Swapping residues in a minibinder against an Olleya lipocalin

The target is a lipocalin family protein from Olleya.

Target sequence: MKKLTLVFSLFSLILFSCGNDDDNGDSITQDPFIATWQYYKYFEDGTEIVLEDCETQSTFQVFENGDFMSTFYELDTNDDCQIEGTTNGTWENVGNGFYSTTFDGETVTSEVHFDGNTLYFEDVDGGITYRDVYIKI

Starting binder: DPALEEALDVLRERVERDPKLRERLKRRGRFRILRVEVDGRSFFFRVRLTDDDILYVRRQAPFPFAALVDEDDQETRRFERVPR

Here is the predicted structure of the unmutated complex.
Amino acid sequence: MKKLTLVFSLFSLILFSCGNDDDNGDSITQDPFIATWQYYKYFEDGTEIVLEDCETQSTFQVFENGDFMSTFYELDTNDDCQIEGTTNGTWENVGNGFYSTTFDGETVTSEVHFDGNTLYFEDVDGGITYRDVYIKI
Amino acid sequence: DPALEEALDVLRERVERDPKLRERLKRRGRFRILRVEVDGRSFFFRVRLTDDDILYVRRQAPFPFAALVDEDDQETRRFERVPR
């Protein structure tokens, strides 16, 4: 029933309010995900695969308003570094280190691991652990 | 997803028809991100080509997060032998 779903939604809102005093408002502390991030290092099964200079130009930006933009770079047919693609989407902190992004109606949720001025994502596919490391700029 | 299948076909044909792309894919030894557009949708893939001309493809989210995984689809990793 839709009424039961609404009750769970209200409960979730109450839990996120958690008795903090958000009404007094502006915290200088922002979500650590809000920054511009540059592709910094890449690992397979804990072994670094050195990125080419062109690949390190890839960035993504996380905006306070919930917007997200990424730009991937690769070499073209003349070995010149070019934008391979640019995307725009939205993001949400879904708690416990997990973040969701949505692009073109598809949502991906991943744990983000922050470490000083870096973050990394990991996934496992075909028995290989992939780690992509980004650095704040 | 029929658009994804078409995008994979377009990607394979692109790698088959472009020897400079094949050399670039082999030079790195792991993967590169390539974009294919089908009917106004952009698909991103992590692509590598082995010295034995086997093409590995994973669908890549259009941002730096983990690969897109569809629980109802097979693993989007594809292994294709590319003509020399």

All structures and outcomes here were computed by a model, and none was measured in the lab.

The first design swapped L68P in a binder loop, where leucine had only grazed the target's E106 and V108. Predicted affinity rose, making this the current lead. Proline touched target V108 and D123 just as lightly, but binder F63 and F65 gained packing against target Y134 and F68, respectively. A stiffer loop may have positioned those rings better.

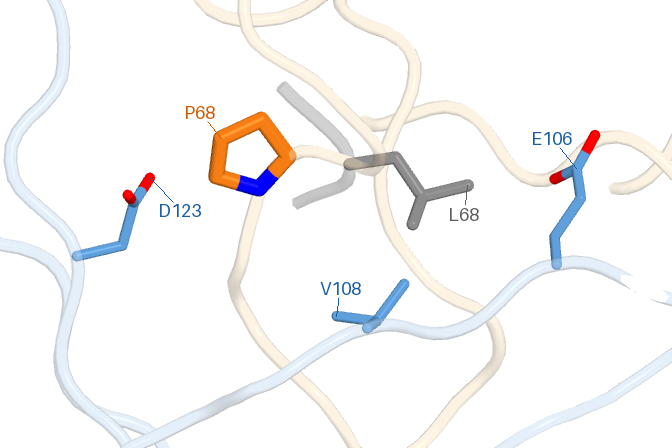
L68P near target E106, V108 and D123, with the old side chain gray, the new one orange and target residues blue. Here and below, any dashes link polar atoms that lie close in one sampled model; the discussion ignores those that don't recur across predictions.

R46I replaced an arginine on the binder's second strand that formed a salt bridge with target D132. The modelled interaction got weaker. Isoleucine found no lasting partner and the binder shifted on the target, suggesting that the charge pair had helped hold it in place.

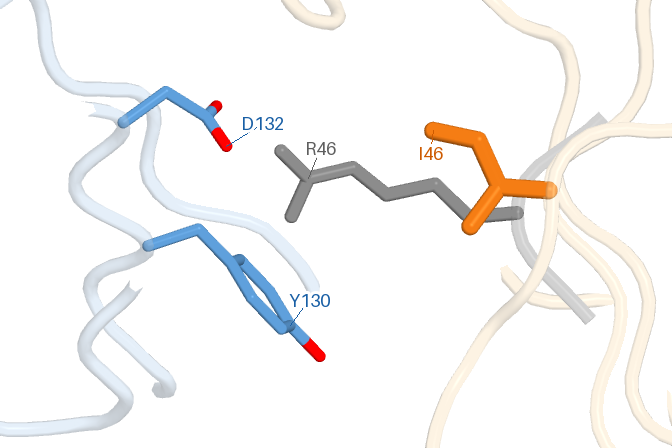
R46I beside target Y130 and D132.

Next came F31A, at a binder loop position whose ring lay against target Y130. The swap was predicted to be helpful and was carried forward. Alanine still packed against Y130, and its backbone made a hydrogen bond to target E44. A methyl group was apparently enough here, and may have let the loop settle more closely.

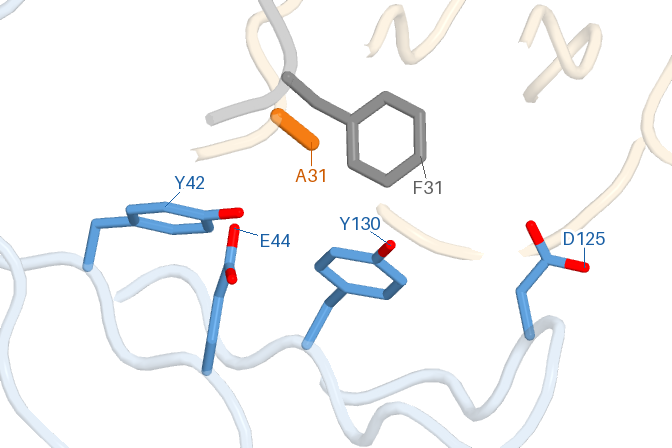
F31A among target Y42, E44, D125 and Y130.

R46H returned to the binder arginine that paired with target D132 and now also leaned on Y130. Predicted affinity fell. Histidine kept the Y130 contact and hydrogen-bonded to target D125, but the D132 salt bridge vanished, as did one between binder R48 and target E44. Shorter and mostly neutral, histidine probably could not supply the charge this spot favored.

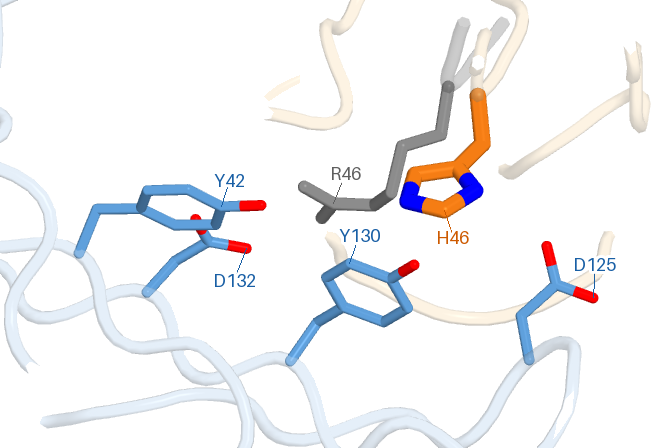
R46H with target Y42, D125, Y130 and D132.

R59Y, on the binder's third strand, replaced an arginine paired with target E106. It was predicted to be harmless but brought no gain, so the current lead stood. Tyrosine only brushed E106, which suggests that this salt bridge contributed little.

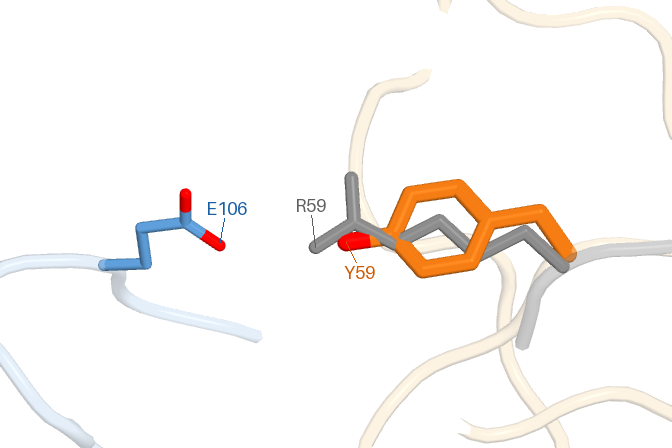
R59Y next to target E106.

A31G removed the methyl group from the binder alanine that packed against target Y130 and bonded through its backbone to E44. The modelled interface deteriorated. Glycine's backbone bonded to target Y42 instead, and neighboring binder R30 lost its hold on target I49 and E55. Lost packing and a floppier loop were plausible causes.

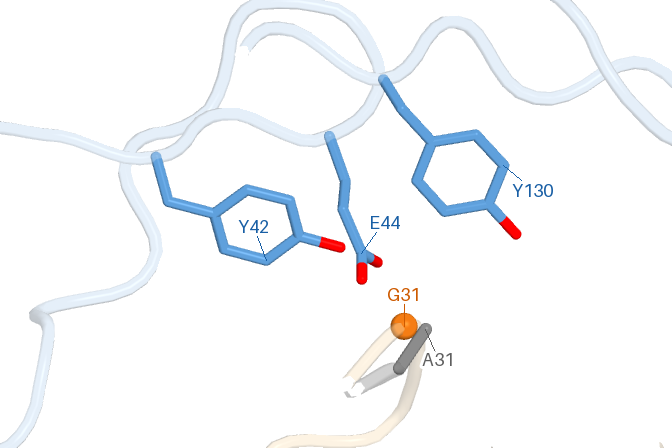
A31G near target Y42, E44 and Y130.

A61V+E71W changed two binder loop residues: A61 rested on target V108, while E71 had no regular partner. The pair was predicted to weaken binding. Valine still met V108, tryptophan found nothing to hold, and binder F63 lost contact with target Y39. Valine may have crowded the loop, but neither swap was tested alone.

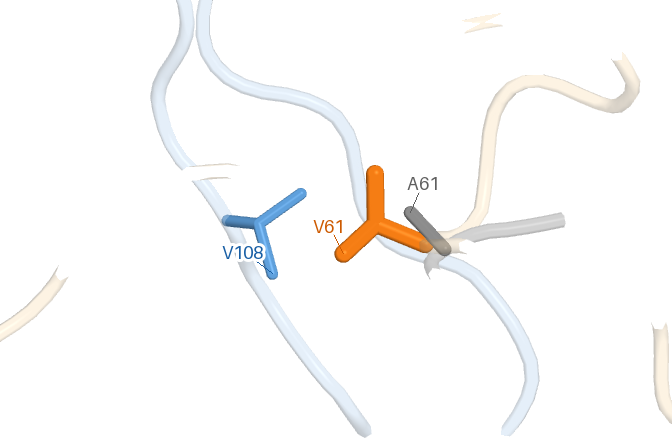
A61V against target V108.

L34W enlarged a residue on the binder's first strand that made only glancing contact with target F72 and E74. Predicted affinity dropped. Tryptophan merely skimmed target E74 and E84, while binder I33 lost its packing on F72 and binder R35 its backbone bond to E74. The bulky ring probably disturbed the strand's fit.

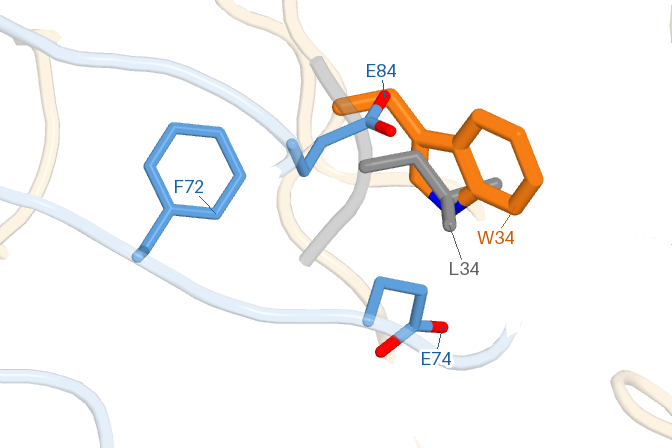
L34W near target F72, E74 and E84.

R14K+R32W altered two binder arginines: R14, in the first helix, paired with target E74, and R32, on the first strand, with E52 and E55. The modelled interface improved, and both swaps joined the current lead. Lysine formed salt bridges with E74 and target E84, while tryptophan lay against E52 and E55. Glutamate's methylene groups can support a flat ring, so packing may have replaced charge pairing, though either swap could have produced the gain.

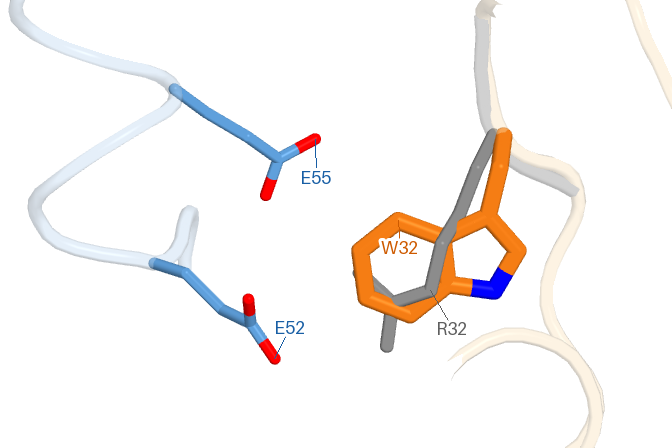
R32W beside target E52 and E55.

F63W enlarged a binder loop ring nestled among target Y39, S58, T59, F72 and Y134, with its backbone bonded to S70. Predicted affinity hardly moved, and phenylalanine stayed. Tryptophan preserved those contacts, added packing against target F60 and S70, and hydrogen-bonded to Y134. The pocket evidently had room, but phenylalanine seemed to fill it well enough.

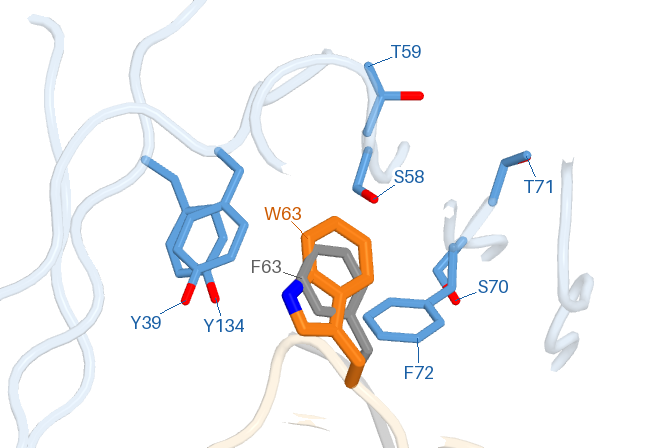
F63W among target Y39, S58, T59, S70, T71, F72 and Y134.

R24N+F63M combined a swap at that same pocket ring with one in the binder's second helix, where R24 rested on target L75. The modelled interaction got much weaker. Asparagine only grazed target D76, methionine lay against target F68 and T101 instead of the ring's partners, and the binder shifted position. Losing an aromatic anchor was a likely cause, although R24N may have contributed.

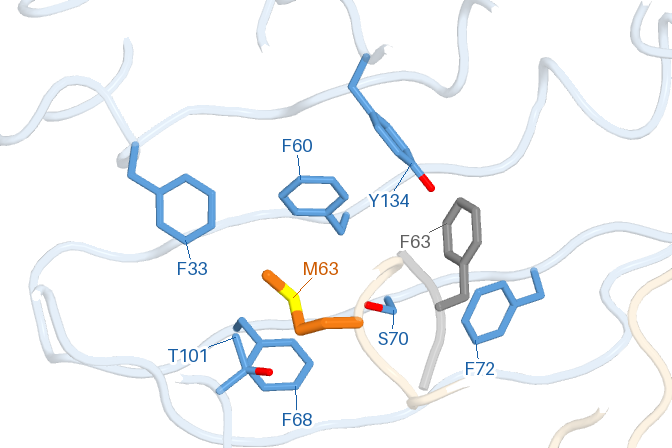
F63M with target F33, F60, F68, S70, F72, T101 and Y134.

G29D put an acid at a binder loop glycine that lay just within reach of target E44. The swap was predicted to be harmless, and the current lead was unchanged. Aspartate had equally little contact with E44, probably too little for the like charges to matter.

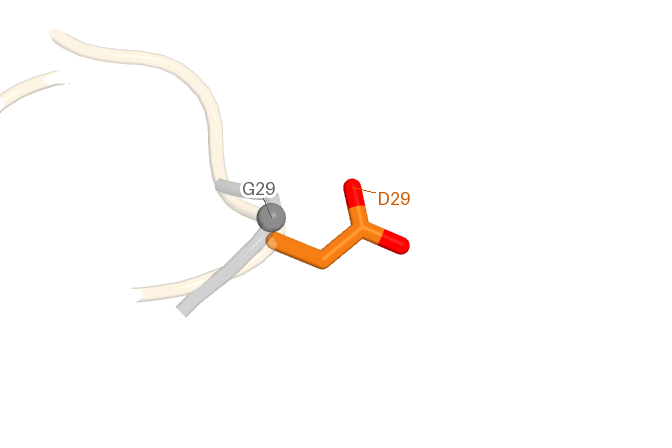
G29D, with no target residue close enough to be drawn.

A31F+F65I restored the ring at binder position 31, beside target E44 and Y130, and replaced a binder loop ring that packed against target F68, T101, F103 and F121. Predicted affinity stayed about level, so neither was kept. F31 retained the backbone bond to E44 and spread across target D125, I128 and Y130, while I65 held only F121. A gain and a loss may have cancelled, and the ring at 31 was evidently compatible with that backbone bond.

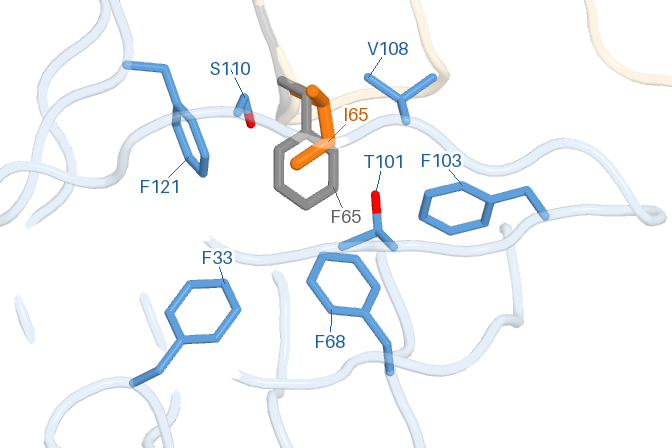
F65I among target F33, F68, T101, F103, V108, S110 and F121.

L34H revisited the binder leucine at the fringe of target F72 and E74. It was predicted to be very harmful. Histidine scarcely reached E74, and binder K14 and R30 lost their salt bridges to target E84 and E55, respectively. Leucine's own contacts could not explain so large an effect. Since tryptophan also did poorly, leucine may have supported the binder's local shape.

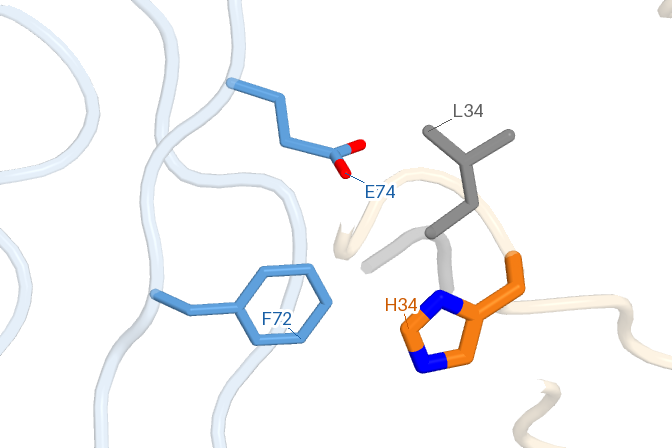
L34H near target F72 and E74.

R35K+R58W changed two arginines on the binder's strands. R35 lay across target F72, E84 and G85, bonded through its backbone to E74, and held E84 by both a salt bridge and a hydrogen bond. R58 paired with target D123 and D125. Predicted affinity fell sharply. Lysine kept some packing and the hydrogen bond to E84's backbone, but lost the salt bridge and the E74 bond. Tryptophan packed against target D125 and Y130. Giving up charge pairs on both sides probably hurt, though their shares could not be separated.

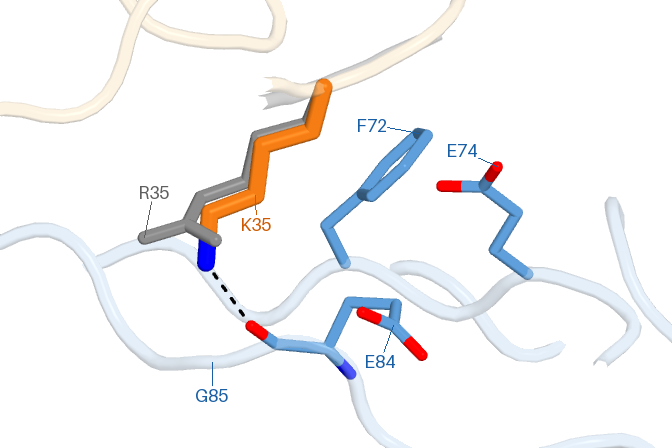
R35K with target F72, E74, E84 and G85.

E80D shortened an acid on the binder's fourth strand that had no consistent target contact. The modelled interaction was essentially unchanged, and the swap was not adopted. Aspartate made no lasting contact either, as expected away from the interface.

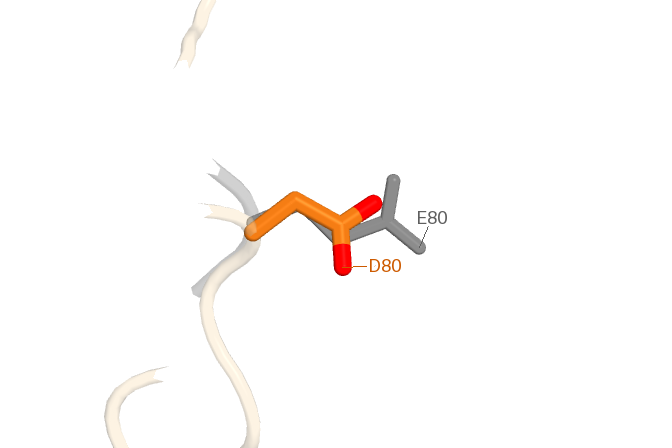
E80D, with no target residue near enough to show.

R30Y+R35I replaced binder R30, which packed against target Y42 and I49 and paired with E55, along with R35 and its network around target F72, E74, E84 and G85. The combination was predicted to weaken binding greatly. Tyrosine moved to target E44 and Y130, contacts that binder A31 lost. Isoleucine preserved R35's packing but none of its polar bonds. Both designs lacking R35 fared very poorly, hinting that its guanidinium group mattered, but each carried a second swap.

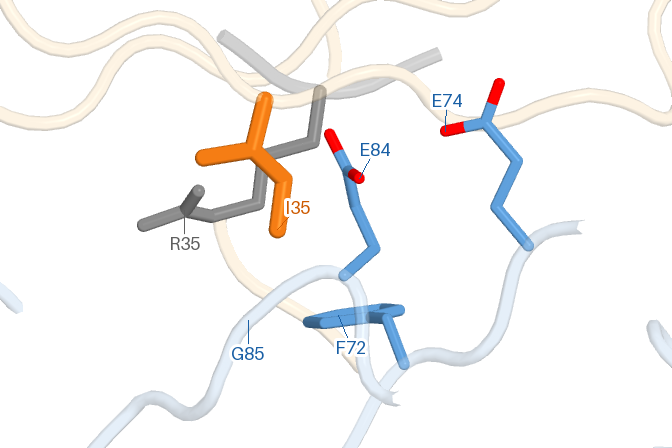
R35I against target F72, E74, E84 and G85.

R41F replaced an arginine on the binder's second strand that formed a salt bridge with target E106. Predicted affinity held steady, and the current lead remained. Phenylalanine only brushed target D104. As with R59Y, one bridge to E106 seemed dispensable, perhaps because the other arginine remained.

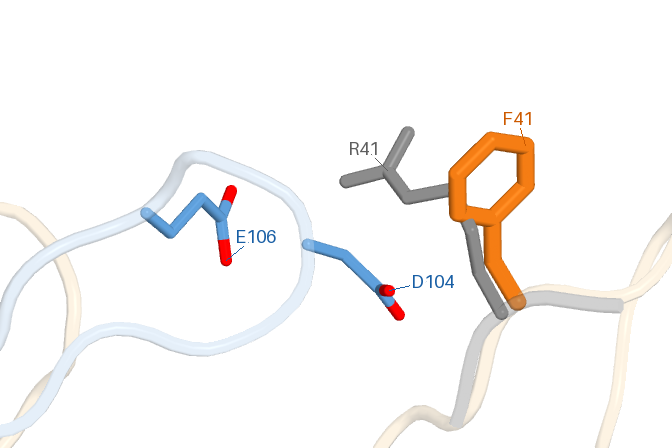
R41F near target D104 and E106.

The best design overall was L68P+F31A+R14K+R32W, with a confidently modelled interface and predicted binding far stronger than at the start.

Final binder: DPALEEALDVLREKVERDPKLRERLKRRGRAWILRVEVDGRSFFFRVRLTDDDILYVRRQAPFPFAAPVDEDDQETRRFERVPR

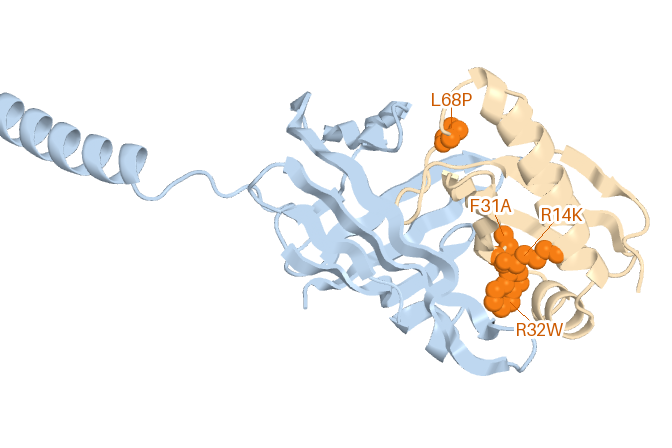
The final complex, with the target pale blue, the binder pale orange and side chains that differ from the start as orange spheres.

For this target, the predictions favor a hydrophobic loop flanked by positive side chains. Binder positions 62 to 66 cover the target's aromatic surface around Y39, F68, F72, F103, F121 and Y134, with phenylalanine or tryptophan suiting 63 and proline favored nearby at 68. The clearest charge preference is arginine at binder 46, facing target D132. Binder R30, R35 and R58 also look worth keeping for target E55, E84 and D123/D125, respectively, though that evidence comes from paired swaps. The models also favor alanine at binder 31, leucine at 34, and K14 together with W32.

They disfavor glycine at binder 31, tryptophan or histidine at 34, and losing the charge at 46, and they suggest caution about removing the ring at 63. Binder positions 29, 41, 59 and 80 each tolerated the swap tried there, with no predicted gain.